Side-chain changes in a minibinder against peptide deformylase

The target was peptide deformylase from Pseudomonadota, an enzyme that removes the formyl group from the N-terminus of newly made proteins.

Target sequence: MMTFIRTFFLFSLTTVFLSVQATELVDIDDPERSYILTNSIAEVEFPLSQEESQFIEALKSKVIELKAAGLAAPQLGVTKSITAFQVPEEALLWREDVTDLMPIMVLINPSYEPVESEGKSLDWEGCFSGKNHYGKIWRYNLIKYKGKDIDGNDVEGEAFGFLARLLQHEIDHCHHKMCIHNYDPDSPHGSQADLMPTRKIEVKQRKRELGLKETDYFPLMKKKNL

Starting 79-residue binder: SLLDRLEELLEELRRALRNGDKEGFDYYLKEFARVALAFLQDNDPTPEDKKRFQEIQRQKQRIVRQYFRWLEEEAEKNQ

The predicted pose of the binder on its target:
Amino acid sequence: MMTFIRTFFLFSLTTVFLSVQATELVDIDDPERSYILTNSIAEVEFPLSQEESQFIEALKSKVIELKAAGLAAPQLGVTKSITAFQVPEEALLWREDVTDLMPIMVLINPSYEPVESEGKSLDWEGCFSGKNHYGKIWRYNLIKYKGKDIDGNDVEGEAFGFLARLLQHEIDHCHHKMCIHNYDPDSPHGSQADLMPTRKIEVKQRKRELGLKETDYFPLMKKKNL
Amino acid sequence: SLLDRLEELLEELRRALRNGDKEGFDYYLKEFARVALAFLQDNDPTPEDKKRFQEIQRQKQRIVRQYFRWLEEEAEKNQ
Repeated sequence: MMTFIRTFFLFSLTTVFLSVQATELVDIDDPERSYILTNSIAEVEFPLSQEESQFIEALKSKVIELKAAGLAAPQLGVTKSITAFQVPEEALLWREDVTDLMPIMVLINPSYEPVESEGKSLDWEGCFSGKNHYGKIWRYNLIKYKGKDIDGNDVEGEAFGFLARLLQHEIDHCHHKMCIHNYDPDSPHGSQADLMPTRKIEVKQRKRELGLKETDYFPLMKKKNL
Repeated sequence: SLLDRLEELLEELRRALRNGDKEGFDYYLKEFARVALAFLQDNDPTPEDKKRFQEIQRQKQRIVRQYFRWLEEEAEKNQ
């Protein structure tokens, strides 16, 4: 009894320790780990290893746990070109340009090309790997994206509005780029704690202009400048 | 099927756009997003269904861009 429990416990501890390491967020201000966010990222080869498949499940679970729109593997200390993302209806609490809803999706070896003729939009972005950094960033309104699914099959599509913003953010992580290095210099930037009240005032005012209560979702599709 | 419903919703979106029906467009886009979400939650679509869905999504994005462009034009007229 004691010997079996101890052996099982050691195996469980090893598995838990690896899982905890893989799910701990890397912060850009951590001098010991920040290089993971900015160094070269390896492309994934197919078929996936068992370790890669287990990591992808942990990555998806972390997106859900954090109630995040997305995360990329480097944010969890893994230098692989993998992202998971979602667009739940709750995105409409904060975003006027939600034109797609998405369940948890995984995109591997992702890339995108902007459609520059559709212009750019300015909106707030923060990052779970940059807790002290928050601000506004210009993003292309339309991108064409590519990648692989978990079976190694080709995935491609177009993303508009918030989905485009989200995918640019997450795919940039797979190319060692972060939003915090590209905040609009003419907009406020600083910590999320300092700037979230400003964002809340902007959103509340915009909802009032649309005849909405603060707790209402934005209508799917409306943006003030359109 | 869900894909049949999505194609019907594409036609409703096109009709709403042709008629300048903002409320109808917003309603049908919301319905489209919910049905598309249901399709994406399917565990095992055929390759043919995936390809059909991708084409439906491409058409939806084109219609959405046309709608946003129309809204921008209407806003400029009223400024």

The site combined a largely nonpolar loop stretch (target L101, M102 and P103), a second loop (P219 to M221) and a strand carrying E158 and F160, with the acidic D100 and E118 also taking part. The binder faced it with its second and third helices. All structures and binding outcomes described here were computational estimates, and none was measured. Each variant was made from, and compared with, the working design, meaning the most favored sequence up to that point.

1. With R34->K + L40->F, both in helix 2, predicted binding was far weaker. Binder R34 had formed a salt bridge with target E89, and binder L40 had rested against target M102 and P103. The variant could not be placed on the target with confidence, so its contacts were unknown. Lysine may have reached E89 poorly, or the rigid phenyl ring may have crowded the loop, but the effects could not be separated. Neither change was kept.

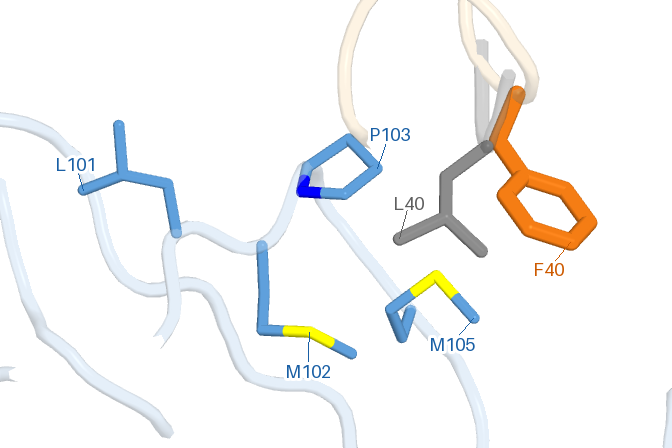
L40->F, overlaid on the earlier design's pose near target L101, M102, P103 and M105, with the old side chain gray, the new one orange and target residues blue. Each close-up shows one of several predicted models, with close polar atoms joined by dashes; the text counts only contacts that most of the models share.

2. L37->Y, in helix 2, was predicted to boost binding. Tyrosine lay against the same target residues as leucine had, L101, M102 and P103, and binder F25 gained a contact with target M221. The broader ring may have covered this nonpolar stretch somewhat better, although the unchanged partners left the cause uncertain. Y37 entered the working design.

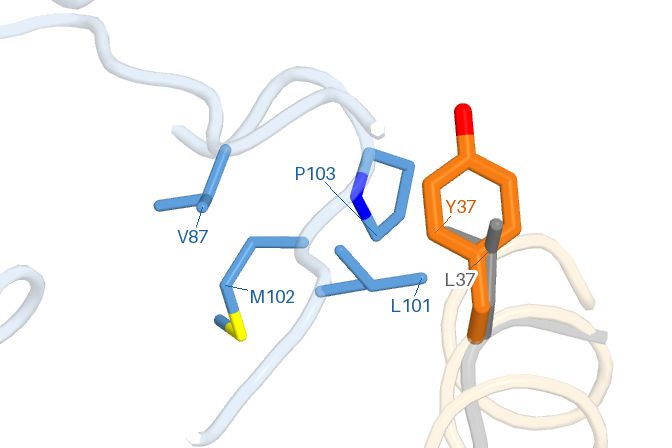
L37->Y beside target V87, L101, M102 and P103.

3. Q61->N, in helix 3, gave higher predicted affinity. Glutamine had hydrogen-bonded to target D100, whereas asparagine, the same amide on a shorter stem, bonded to target E158. The shorter, less flexible side chain perhaps fitted more easily between the helix and the target strand. Although binder F25 lost its contact with target M221, the change was carried forward.

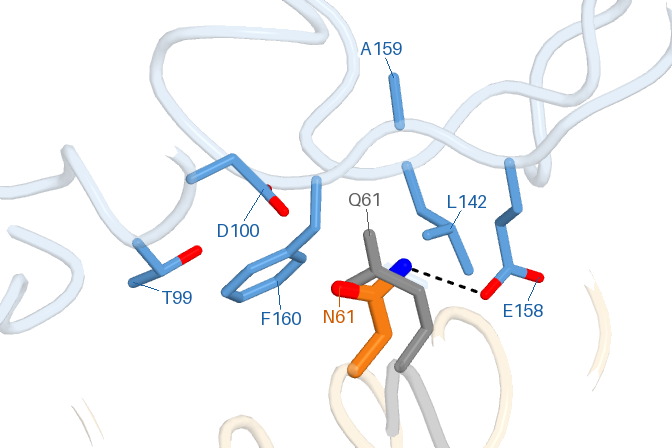
Q61->N among target T99, D100, E158 and F160.

4. The helix 2 pair L29->M + L40->V was disfavored by the calculation. At binder position 29, contact moved from target L220 to M221. At position 40, valine gave up target M102, retained P103 and touched M105. Binder V64 also lost target T99, while binder F68 gained target K222. Valine is shorter than leucine and less suited to a helix, which may have mattered, but the methionine could equally have been responsible. Both leucines stayed.

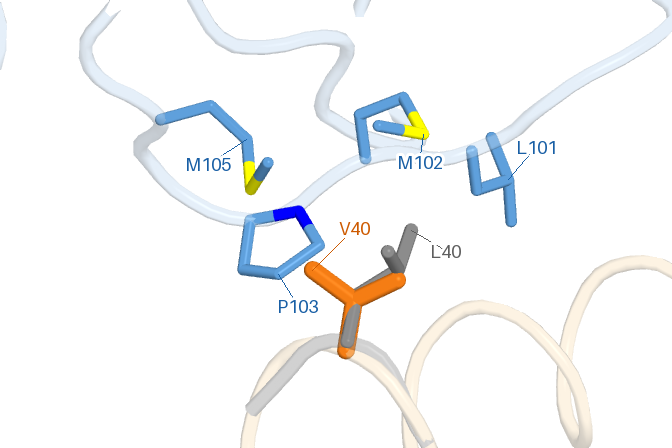
L40->V beside target L101, M102, P103 and M105.

5. After E72->I, in helix 3, predicted binding was essentially unchanged. The glutamate had no persistent partner on the target, and isoleucine only grazed target L226. A nonpolar side chain helps mainly when it becomes buried, and this position seemed too peripheral for that. E72 was retained.

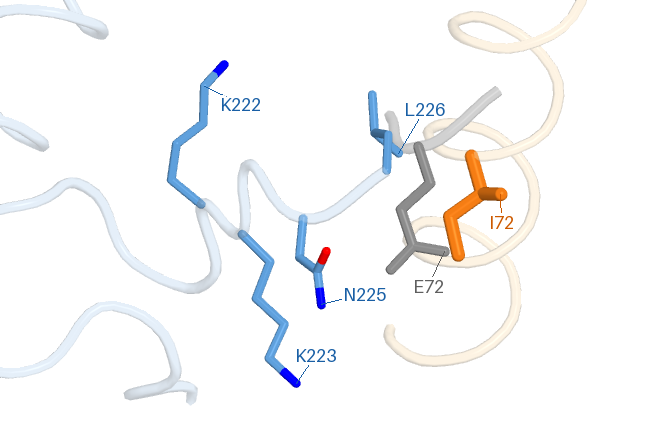
E72->I near target K222, K223, N225 and L226.

6. D26->W, in helix 2, left predicted affinity about level. Aspartate had only brushed target P219 and L220, and tryptophan settled against both. An indole ring is a chemically reasonable partner for proline and leucine, yet the fuller contact brought no evident advantage, so the change was not adopted.

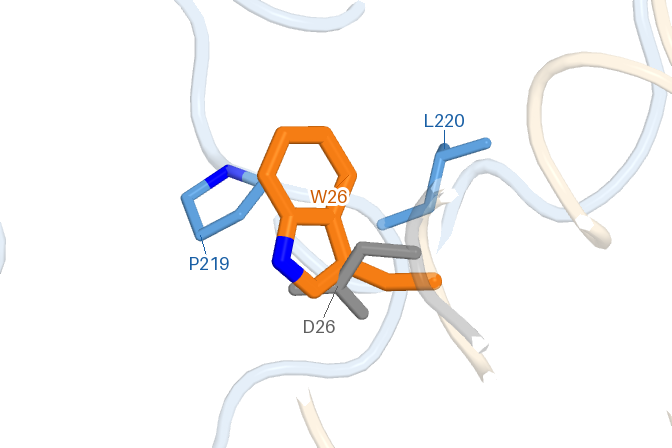
D26->W beside target P219 and L220.

7. The variant Q54->K, in helix 3, was predicted to bind about as tightly as the working design. Glutamine had skimmed target E156, G157 and E158, while lysine lay along E156 and formed a salt bridge with it. Binder K30 also gained contact with target L92 and a hydrogen bond to the backbone of target F218. However, the salt bridge from binder K50 to target D149 disappeared, as did the hydrogen bond from binder N61 to target E158. Gains and losses may have cancelled, and Q54 remained.

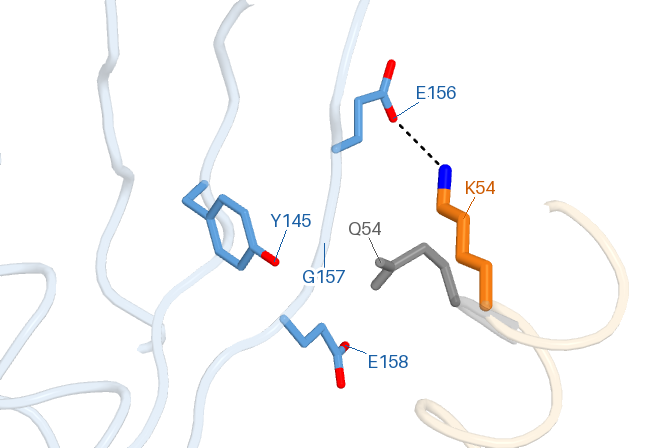
Q54->K near target Y145, E156, G157 and E158.

8. The calculation was indifferent to F25->Y, in helix 2. Phenylalanine had no lasting target contact in the working design, and tyrosine made only glancing contact with target M221. Elsewhere, binder R34 lost its salt bridge to target E89 and binder V64 lost contact with target T99, which suggested that neither interaction was indispensable. The change was set aside.

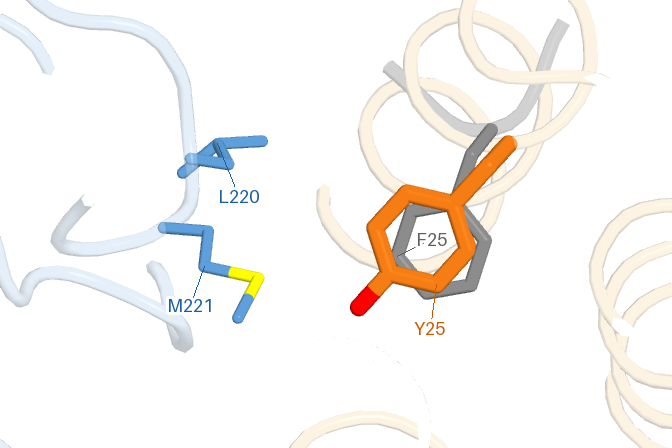
F25->Y near target L220 and M221.

9. K50->R + K60->L, both in helix 3, was predicted to diminish binding greatly. Binder K50 had paired with target D149. Binder K60 had formed both a salt bridge with target D100 and a hydrogen bond to the backbone of target T99. No reliable binding geometry emerged for the variant. Arginine preserves a positive charge, whereas leucine can make neither of the polar interactions of K60, so position 60 was the likelier cause, though it was not tested alone. Both lysines were kept.

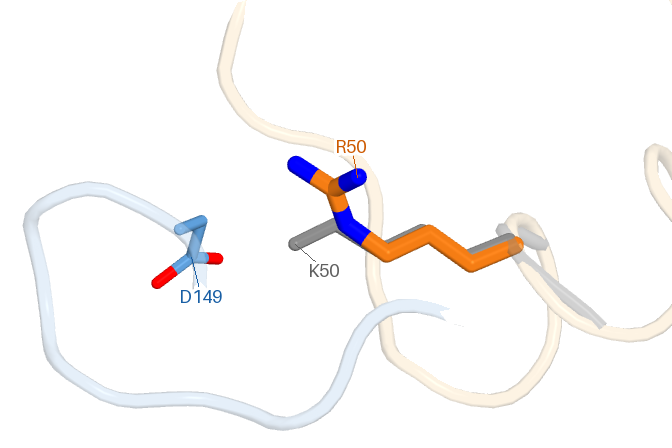
K50->R, overlaid on the earlier design's pose near target D149.

10. For D26->Q + R58->V, in helices 2 and 3 respectively, predicted binding was stronger. Glutamine lay against target P219, where aspartate had only lightly touched P219 and L220. Valine at binder position 58 contacted target E158, as arginine had. Because the arginine had formed no salt bridge there, its charge may have been dispensable, and a neutral amide may have suited the proline better than a carboxylate. Neither change could be credited separately, and both joined the working design.

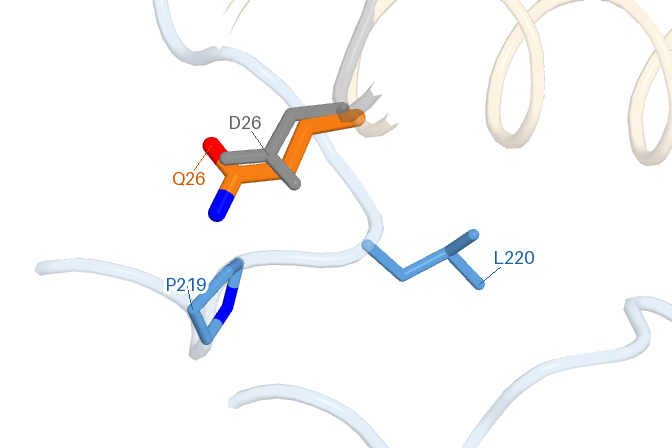
D26->Q beside target P219 and L220.

11. N61->Y, in helix 3, lowered predicted affinity. Asparagine had hydrogen-bonded to target E158 and rested against F160. Tyrosine instead bonded to target D100 and spread across D100, E158, A159 and F160. The wider contact was thus no benefit, possibly because the ring was too bulky here or shielded the carboxylates from water. As in variant 3, the calculation preferred the short amide bonded to E158, and N61 stayed.

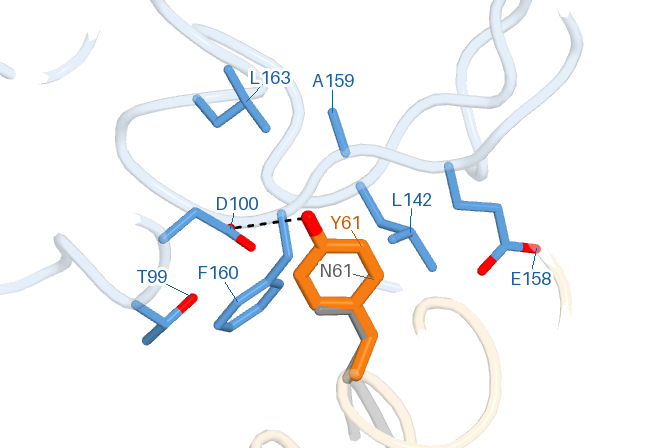
N61->Y among target T99, D100, E158, A159 and F160.

12. Q41->E, in helix 2, made no appreciable difference to predicted binding. Both side chains lay against target P103. They are nearly identical in shape, so the contact probably depended on their shared carbon stem more than on the terminal group. Q41 was left in place.

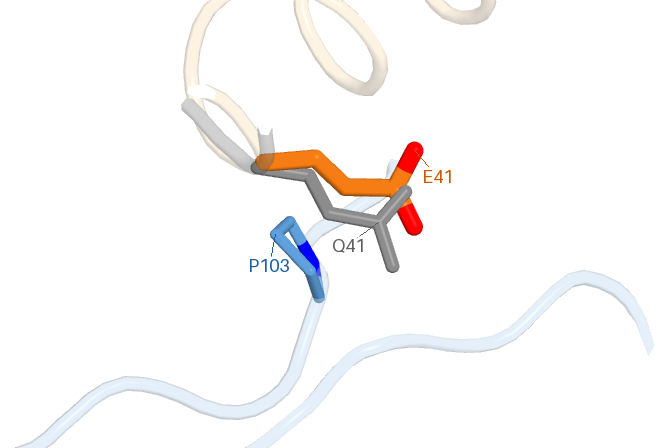
Q41->E beside target P103.

13. With Y37->F, in helix 2, predicted affinity held steady. Phenylalanine maintained the contacts with target L101, M102 and P103, although binder F68 lost contact with target T99. The tyrosine hydroxyl therefore appeared to contribute little, consistent with a mainly nonpolar interaction. The working design kept Y37.

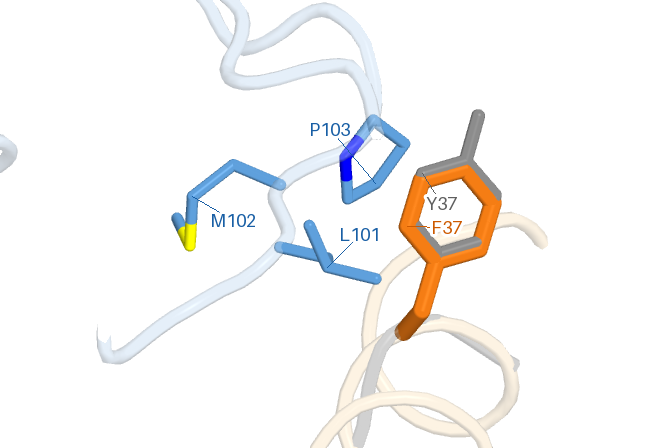
Y37->F beside target L101, M102 and P103.

14. S1->M + Y37->L was neither favored nor disfavored by the calculation. Binder position 1, in the N-terminal loop, had no consistent target contact as either residue. Leucine at position 37 again met target L101, M102 and P103, while binder L40 lost target M105. This reversal of variant 2 did not visibly undo the earlier gain, and the contacts did not explain why. The advantage of a ring may have depended on the surrounding sequence, which now differed at several positions. Neither change was taken up.

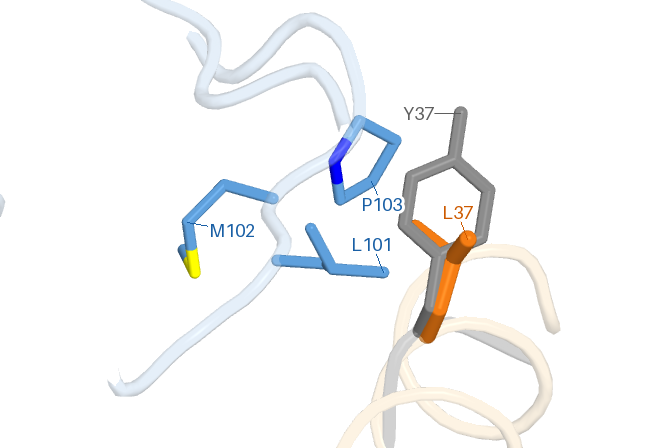
Y37->L beside target L101, M102 and P103.

15. N61->R, in helix 3, was predicted to bind far more weakly. In place of the asparagine's hydrogen bond to target E158 and contact with F160, the model offered no trustworthy arrangement of the complex. A positive charge might seem well matched to target D100 and E158, but arginine is long and bulky. Together with the glutamine and tyrosine results, this suggested that limited room mattered more than charge complementarity. N61 was retained.

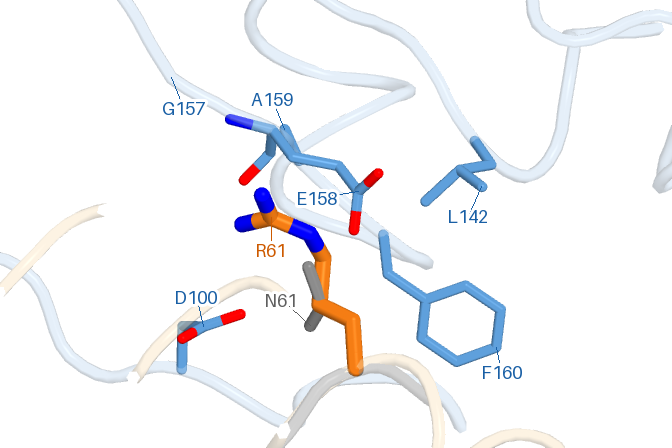
N61->R, overlaid on the earlier design's pose near target D100, L142, E158 and F160.

16. Y37->K, in helix 2, sharply reduced predicted affinity. Tyrosine had covered target L101, M102 and P103, but the lysine variant could not be positioned with any confidence. Leucine, phenylalanine and tyrosine had all been accommodated here, so the likely difficulty was the cost of burying a charged amino group against a nonpolar surface. The change was discarded.

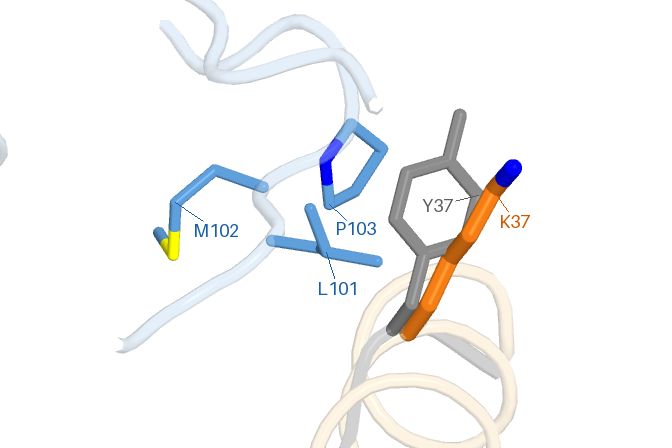
Y37->K, overlaid on the earlier design's pose near target L101, M102 and P103.

The best design overall was that of variant 10, which differed from the start by D26->Q + L37->Y + R58->V + Q61->N. Its predicted binding was much stronger than that of the starting binder, and its interface was modelled with confidence.

Final binder sequence: SLLDRLEELLEELRRALRNGDKEGFQYYLKEFARVAYAFLQDNDPTPEDKKRFQEIQVQKNRIVRQYFRWLEEEAEKNQ

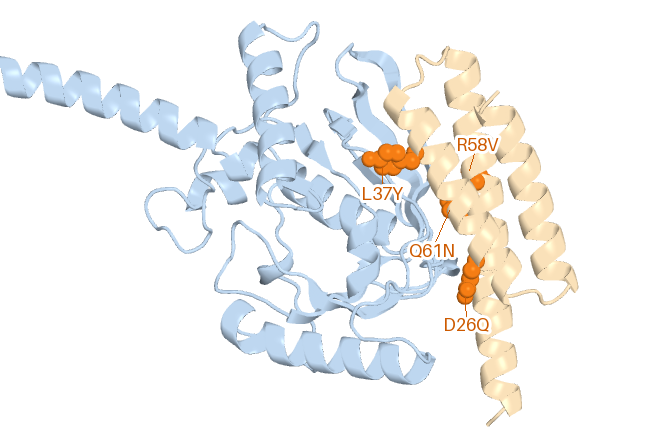
The whole final complex, with the target pale blue, the binder pale orange and the side chains that differ from the start shown as orange spheres.

On helix 2, the predictions favored nonpolar cover for target L101 to P103, supplied by binder A33, Y37 and L40. Position 37 accepted tyrosine, phenylalanine or, in the later background, leucine, but not lysine. Leucine was the safest choice at position 40, although its replacements were tested only in pairs. Binder Q26, L29 and K30 met the target's P219 to M221 loop, and Q26 was favored jointly with V58 on helix 3.

On helix 3, the predictions favored a short amide at position 61, hydrogen-bonded to target E158, with a lysine at position 60 to engage target D100 and the T99 backbone, although the evidence for that lysine came from a double change. Binder V64 and F68 covered target T99 and F160, and binder R65 paired with target E118, but these positions were never varied. The calculations argued against lysine at position 37, bulky side chains at position 61 and, less certainly, loss of the charge at position 60. Extra contact at positions 25, 26, 54 or 72 was not by itself enough to strengthen predicted binding.